Q: What is the target, and where does the binder sit?

A: The target is a 4'-phosphopantetheinyl transferase, an enzyme that activates carrier proteins. A 63-residue minibinder lays two helices and their connecting loop against a site that mixes hydrophobic and charged side chains. Every structure and binding effect here is predicted by computation, and none is measured.

Q: The target sequence is: MKNLFSSSVAVIETRATAVDASFLSVVERTYLKSVSQNRKREYIAGRFCARKAMESANISPEHILIGEKGEPIWPSNIVGSITHSHGYAAAAVAKKSEVLSLGIDAETDEPLSPKVLQRIGNDQEQEWVKSLDSSRIQNPGKILFSAKEATYKAWYPITQEWLGFKEVFIDFHDGKNAFTVHIQKNGPIREMHGKYTIRKGVIVTAIEIPSPQSEIQS

The starting binder, our current lead, is: MMKFANYTYKEVKQELKELKAMLKQLERIYGGNPGYSMVNQLIIEIKEDIVEAKYLVKVKGGQ

A model of the two together, with the target as the first chain:
């Protein structure tokens, strides 16, 4: 698998459909009483990946809480992101001292509706999608969609603000599975870098924003 | 105020049909997914557009 993240980030993925939920806290089990069976399975698989990722990074597993908008609330010294899509789940975690924020997104490798593309992409991005419909990448619209989702997952923990699809411009690097993000909205972060991979019918997209201190030794 | 104000009756009816189809697809795949997600924002925007389009169908349908 291509390296979607730096060595500072622990990543776990699963396609297991029957994950034992005995690791969940009472609070988490109470939340799950109010959701559909599909959401329950996705939640359990995602939280399983998150706990395994924390363990692999030598971070003591703690309760990952649920925010007002359903987002994971990580322990104070941890940044993380969880994704799930049609039987696939993954989680990425890192120490906040090394990684300022991160985002991971998984999508089925299938066509994006042209009407959805029109809603989410600017003219240049729509041209990229149309021009790249080759044998190497079958569904570039889903890659664009996923890149913007991963961007938002990295953006929201820093800003606590909404970011619209057309407020994010993705500049894909031709011949590479990498891209640069340009945020068209005022805020503390205006540029990000990401990578993607296509694996067994799933597109997985990653954003990592390194901590400034992790790049400088005193 | 209104995104579709200058649409004809036929145009706003067609837009409403397309909005409903788009919403159905997105909600089936992504609806009910908690979290901070751009698709949830897109679903909200489409729902607001549907409200406007339904109103304009009613208003323009008498002309």
């Amino acid at each position: 698998m291509k390296n979607l993240f730096s060595s500072s980030v622990a990543v776990i993925e699963t396609r297991a459909t029957a994950v034992d939920a005995s690791f969940l806290s009472v609070v988490e089990r109470t939340y799950l009483k109010s959701v559909s069976q599909n959401r329950k399975r996705e939640y359990i698989a995602g939280r399983f990946c998150a706990r395994k990722a924390m363990e692999s990074a030598n971070i003591s597993p703690e309760h990952i809480l649920i925010g007002e908008k359903g987002e994971p609330i990580w322990p104070s010294n941890i940044v993380g992101s969880i994704t799930h899509s049609h039987g696939y789940a993954a989680a990425a975690v890192a120490k906040k001292s090394e990684v300022l924020s991160l985002g991971i997104d998984a999508e089925t490798d299938e066509p994006l509706s042209p009407k959805v593309l029109q809603r989410i992409g600017n003219d240049q991005e729509q041209e990229w999608v149309k021009s790249l419909d080759s044998s190497r990448i079958q569904n570039p619209g889903k890659i664009l969609f996923s890149a913007k989702e991963a961007t938002y997952k990295a953006w929201y923990p820093i800003t606590q603000e909404w970011l619209g699809f057309k407020e994010v411009f993705i500049d894909f690097h031709d011949g590479k599975n990498a891209f640069t993000v340009h945020i068209q909205k005022n805020g503390p972060i205006r540029e990000m870098h990401g990578k993607y991979t296509i694996r067994k019918g799933v597109i997985v997209t990653a954003i990592e924003i390194p901590s400034p201190q992790s790049e400088i030794q005193s | 105020m209104m995104k579709f104000a200058n649409y004809t009756y036929k145009e706003v009816k067609q837009e409403l049909k397309e909005l409903k189809a788009m919403l159905k697809q997105l909600e089936r795949i992504y609806g009910g997914n908690p979290g901070y997600s751009m698709v949830n924002q897109l679903i909200i925007e489409i729902k607001e557009d549907i409200v406007e389009a339904k109103y304009l169908v009613k208003v323009k349908g008498g002309q």

What does M38W do to this binder?

A: Predicted binding is reduced. M38, in helix 2, nestles among target K148, E149, Y152, L163, G164 and F165. Tryptophan keeps most of these neighbours, reaches target W162 and V168, and hydrogen-bonds to the L163 backbone. The added contacts do not pay off, perhaps because a rigid ring fits this pocket less comfortably than flexible methionine.

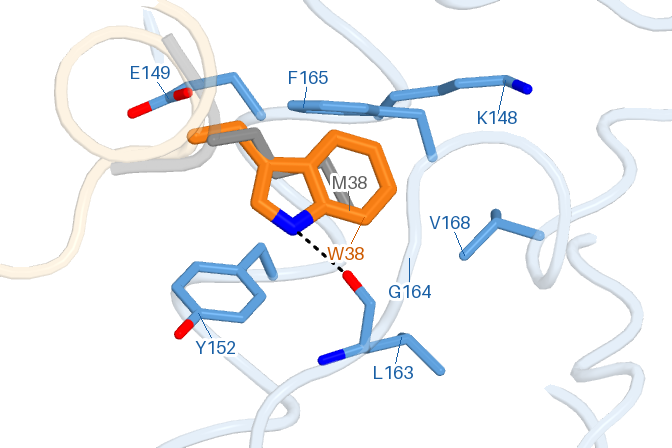
M38W near target K148, Y152 and F165, with the old side chain gray, the new one orange and target residues blue. Here and below, any dashes link polar atoms that lie close in one sampled model; the description keeps to bonds found in a majority of the models.

Q: What about G35M?

A: Predicted binding is essentially unchanged. The loop glycine has no stable target contact, and methionine only grazes residues such as target E71, I82 and H84, apparently burying too little to matter.

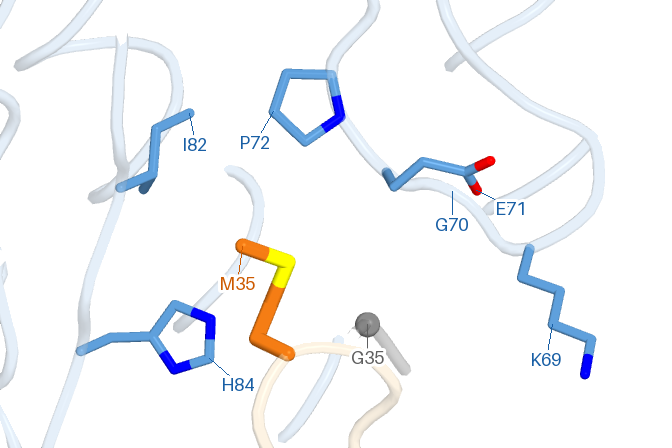
G35M near target E71, I82 and H84.

Q: And N33D+G35Q?

A: Predicted affinity stays about level. N33 only brushes target R39 and H84, whereas D33 forms a salt bridge and a hydrogen bond with them, respectively. Q35 adds hydrogen bonds to target H84 and K153. Repulsion between D33 and nearby target E42, or the cost of stripping water from polar groups, may cancel these gains.

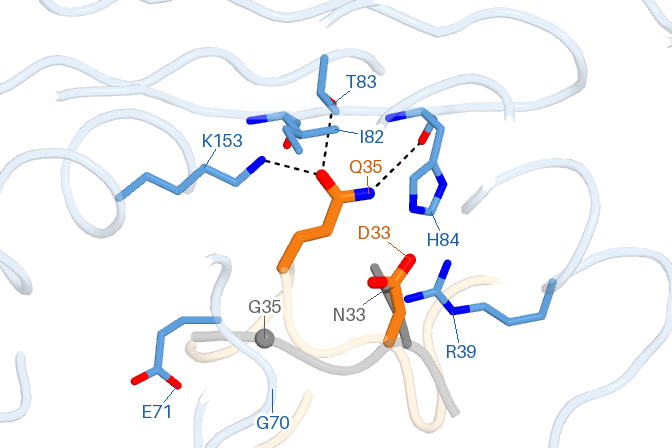
N33D+G35Q near target R39, H84 and K153.

Q: How does L19P+P34K fare?

A: It is a poorer predicted binder. In helix 1, position 19 loses its faint contact with target R119, and binder E18 loses its salt bridge to target K115. In the loop, P34 rests on target R39 and G70, while lysine merely skims target H84. Proline may distort the helix, but either edit could be responsible.

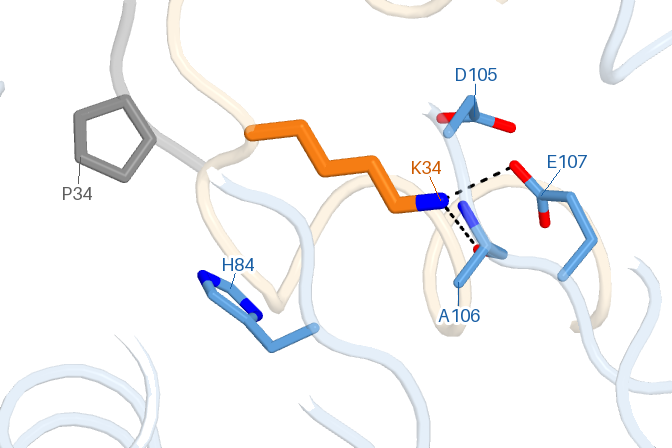
P34K near target H84, D105 and E107, with the old binder laid onto the new pose.

Q: What happens with P34Y+M38W?

A: Predicted affinity decreases. Y34 leans on target K69 instead of R39 and G70. W38 again occupies the methionine's pocket and hydrogen-bonds to the target L163 backbone, but loses packing against L163 and G164. Since M38W is unfavourable alone, the tyrosine's share is unclear.

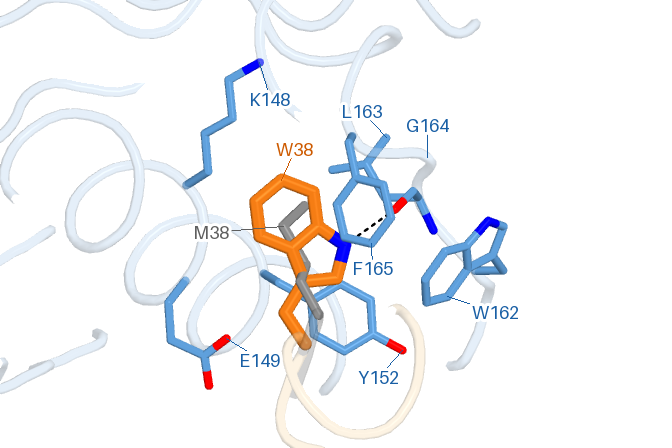
M38W near target K148, E149, Y152 and F165.

Q: What about G35H+V39F?

A: Predicted binding hardly moves. H35 gives the loop a contact with target K69. In helix 2, F39 keeps valine's contact with target F145 and spreads onto I120, E149 and F165, but loses the backbone hydrogen bond to E149. There seems to be room for a ring, without a net benefit in this pair.

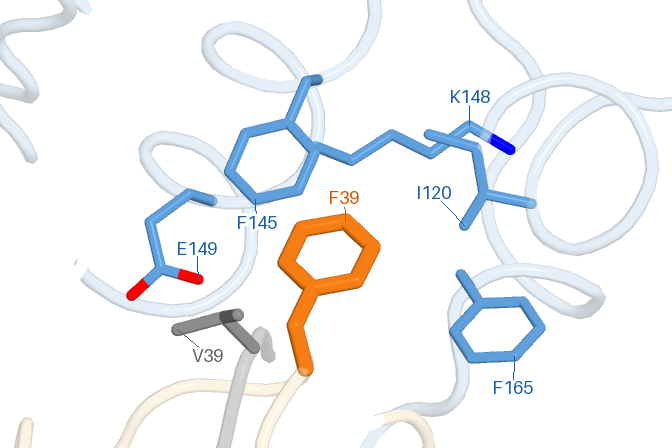
V39F near target I120, F145, E149 and F165.

Q: And D49I?

A: Predicted affinity is about the same. D49, in helix 2, forms a salt bridge with target R119, which isoleucine scarcely reaches. Binder I46 now rests against that arginine, so either packing compensates or the salt bridge contributes little.

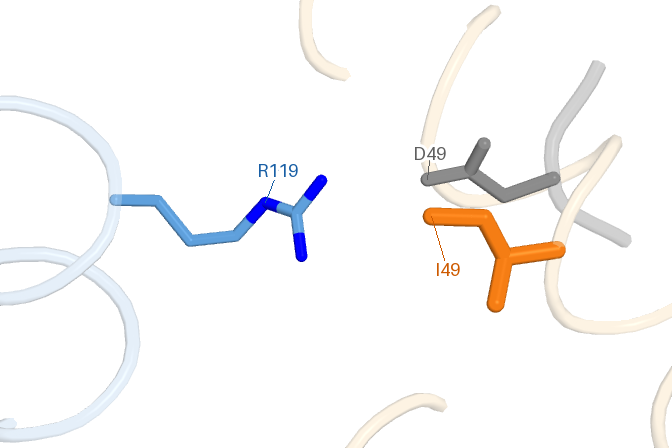
D49I beside target R119.

Q: What does L42K do?

A: Predicted binding is greatly reduced. L42, in helix 2, lies against target R119 and F165. The variant cannot be placed reliably, so its contacts are unknown. Plausibly, a positive charge is unwelcome between an arginine and a hydrophobic ring.

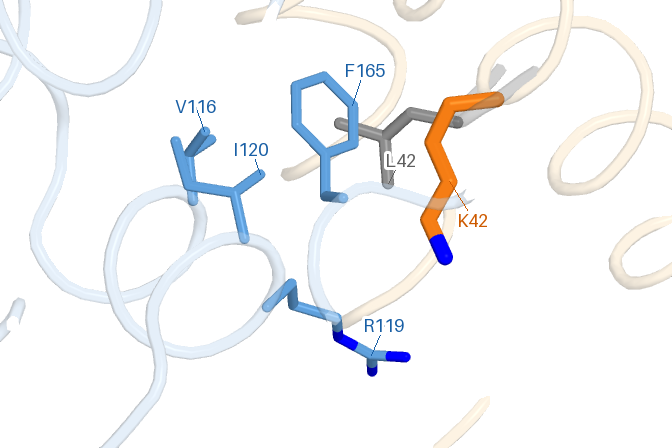
L42K with target V116, R119, I120 and F165.

Q: How about E18W+Y36H?

A: Predicted binding is much the same. Position 18 trades its salt bridge with target K115 for packing against that lysine. Loop residue Y36 has no persistent partner, while histidine reaches target Y152 and Y156. The starting binder is still the current lead.

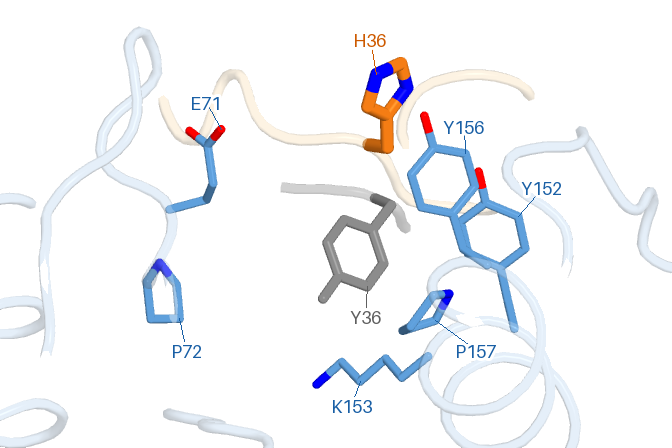
Y36H near target Y152, K153 and Y156.

Q: What does R28Y do?

A: It gives a better predicted binder, which becomes the current lead. R28, in helix 1, makes no lasting target contact, whereas tyrosine settles against target H86. Ring-to-ring packing probably extends the interface here.

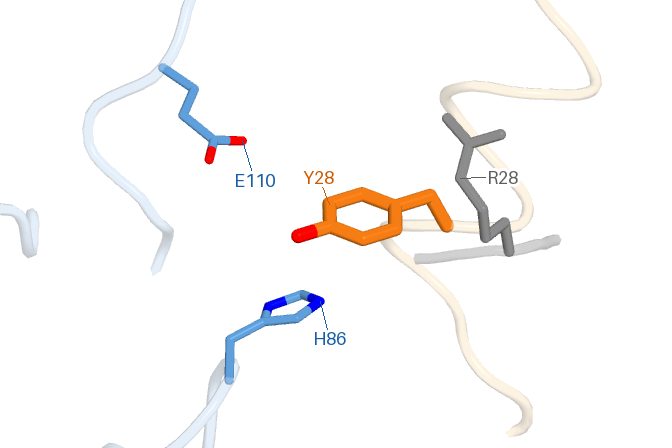
R28Y near target H86 and E110.

Q: And L19M+Q25E on that lead?

A: Predicted affinity holds steady. Methionine, like leucine, only grazes target R119. Q25, in helix 1, hydrogen-bonds to the target's P111 backbone and to S113, and touches L112. Glutamate keeps the S113 bonds and packs against target S113 and V116, while binder Y28 gains a hydrogen bond to target E110. Either polar side chain seems to suit this target loop.

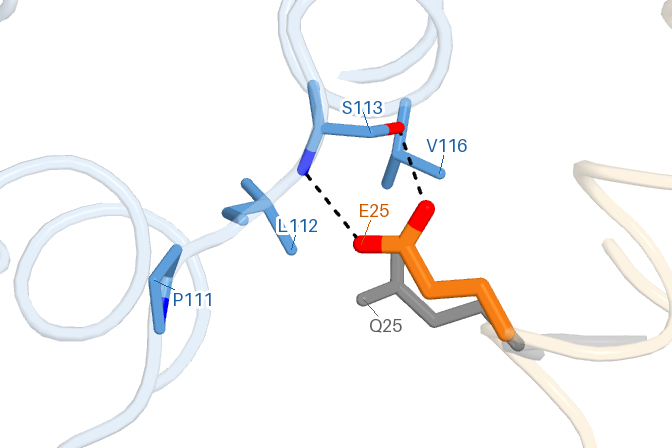
Q25E near target P111, L112, S113 and V116.

Q: What about Q25W+Y28T?

A: Predicted affinity decreases sharply. W25 lies on target L112 and V116 without glutamine's hydrogen bonds, and T28 lets go of target H86. Binder I29 also leaves target F145, although binder Y30 picks up F145 and E107. Losing both helix 1 footholds may explain the drop, but their shares cannot be separated.

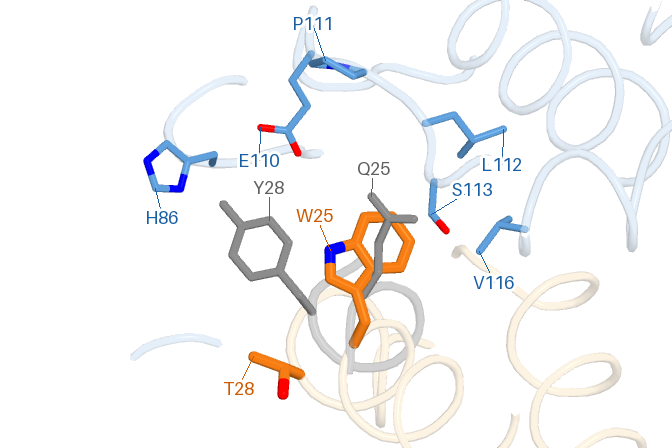
Q25W+Y28T near target H86, L112, S113 and V116.

Q: How does Y30T+V39A fare?

A: Predicted binding is improved, and both edits enter the current lead. Y30, in helix 1, has no steady target contact in the preceding lead, and neither does threonine. A39 retains valine's packing on target F145 and makes a backbone hydrogen bond to E149, while binder N33 gains a hydrogen bond to target E42. Smaller side chains may let the binder seat better, though neither edit is isolated.

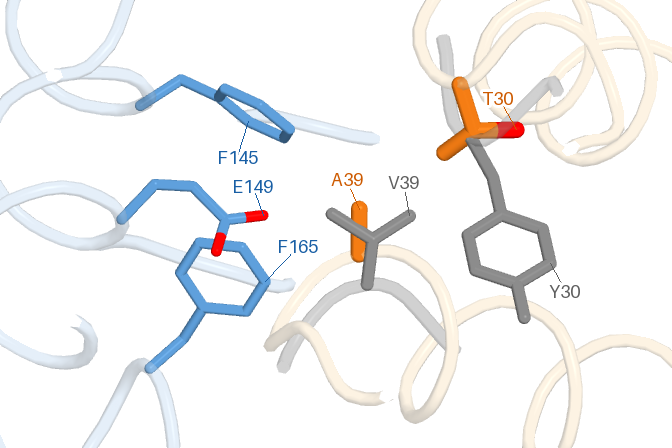
Y30T+V39A with target F145, E149 and F165.

Q: And E18D+S37E?

A: Predicted affinity increases, so this variant becomes the current lead. D18 keeps the salt bridge to target K115 and also packs against it. At the start of helix 2, S37 only skims the target, whereas glutamate rests on target Y152. Binder Y36 now engages target E107 and F145, although M38 loses its backbone bond to target E149. The gain could come from either edit or from this rearrangement.

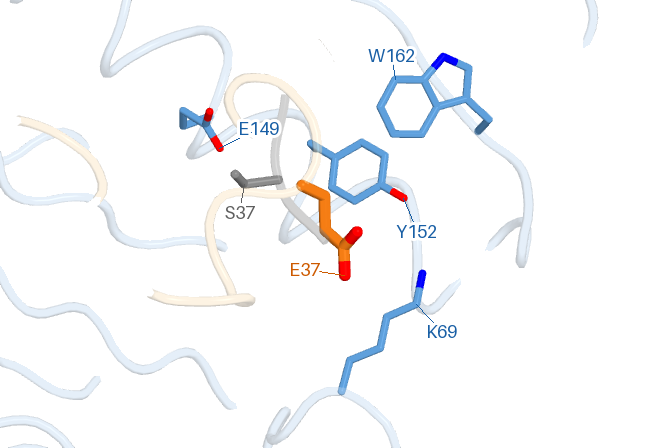
S37E near target E149, Y152 and W162.

Q: What does M38W do in this setting?

A: It makes a far poorer predicted binder. Tryptophan keeps methionine's neighbours and adds target W162, L163 and V168. Elsewhere, binder Q25 loses a hydrogen bond to target S113, and binder Y36 comes off target F145. The bulky ring may be accommodated at the expense of the wider interface.

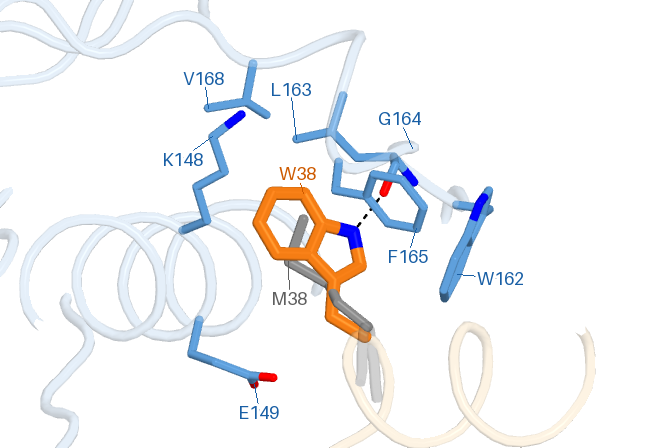
M38W near target W162, L163, F165 and V168.

Q: How about I29V+L42F?

A: Predicted binding is reduced. I29, in helix 1, spans target K142 and F145, but the shorter valine reaches only F145. F42 keeps leucine's contacts with target R119 and F165 and adds I120. Lost packing at 29 or crowding at 42 could be the cause.

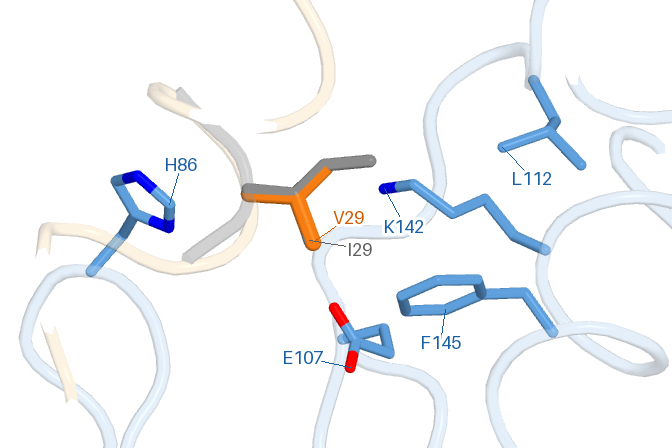
I29V near target K142 and F145.

Q: And N33R+A39T?

A: Predicted binding is effectively unchanged. R33 replaces a hydrogen bond to target H84 with packing and forms a salt bridge with target E42. T39 keeps alanine's contacts and adds a hydrogen bond to target E149. Binder Q25 loses one to target S113, which may offset the additions.

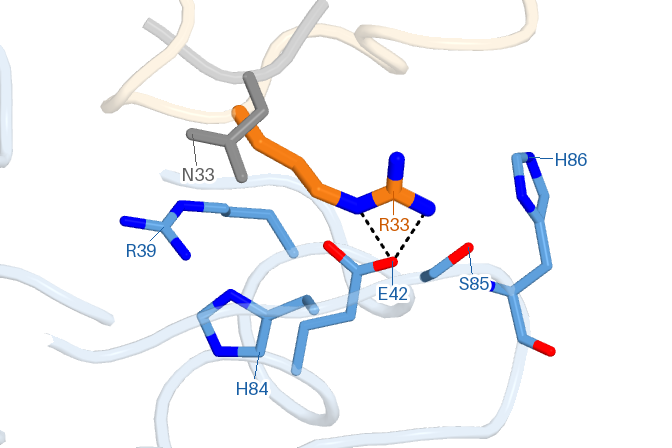
N33R near target R39, E42 and H84.

Q: What happens with Y28K+Y36N?

A: Predicted affinity is similar, and the current lead stays. K28 gives up packing on target H86 but keeps the backbone hydrogen bond and gains a salt bridge to target E110. N36 loses target E107 and F145 while still touching E149, to which binder E37 and M38 gain backbone hydrogen bonds. These exchanges appear to balance.

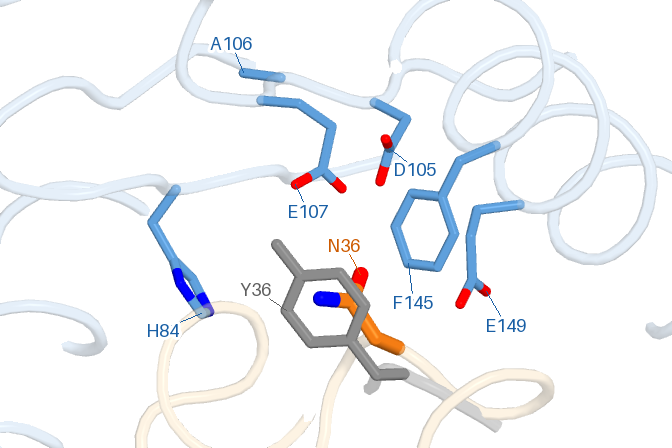
Y36N near target E107, F145 and E149.

Q: Which design ranks best overall?

A: The one carrying E18D+R28Y+Y30T+S37E+V39A. It is a far better predicted binder than the start, with a confidently modelled interface.

Its sequence is: MMKFANYTYKEVKQELKDLKAMLKQLEYITGGNPGYEMANQLIIEIKEDIVEAKYLVKVKGGQ

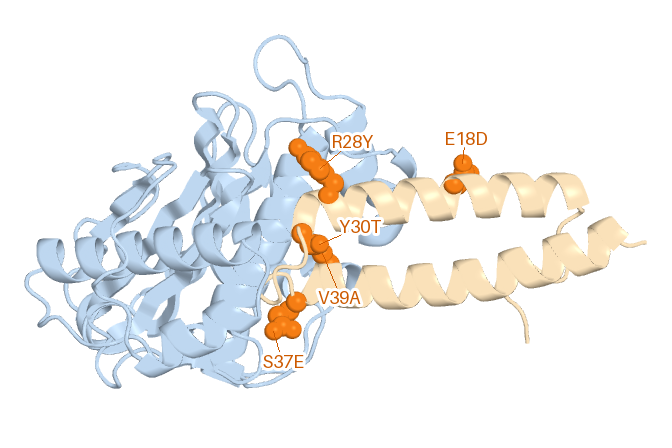
The whole final complex, with the target pale blue, the binder pale orange and side chains that differ from the start as orange spheres.

Q: What does this target want from a binder?

A: The predictions favour a hydrophobic centre on helix 2: flexible methionine at 38 in the pocket lined by target K148, Y152 and F165, and leucine at 42 against target R119 and F165. On helix 1, they favour a hydrogen-bonding side chain at 25 for target S113, tyrosine over arginine at 28 beside target H86, and possibly isoleucine at 29. Binder M22 and L26 cover target V116, though no variant tests them.

Small residues at binder positions 30 and 39 are favoured as a pair, as are aspartate at 18 and glutamate at 37. Extra loop contacts at 33 and 35 bring no clear predicted gain, and the salt bridge at 49 appears dispensable. The predictions argue most clearly against tryptophan at 38 and lysine at 42 and, on the weaker evidence of paired edits, against proline within helix 1 or giving up the contacts at 25 and 28 together.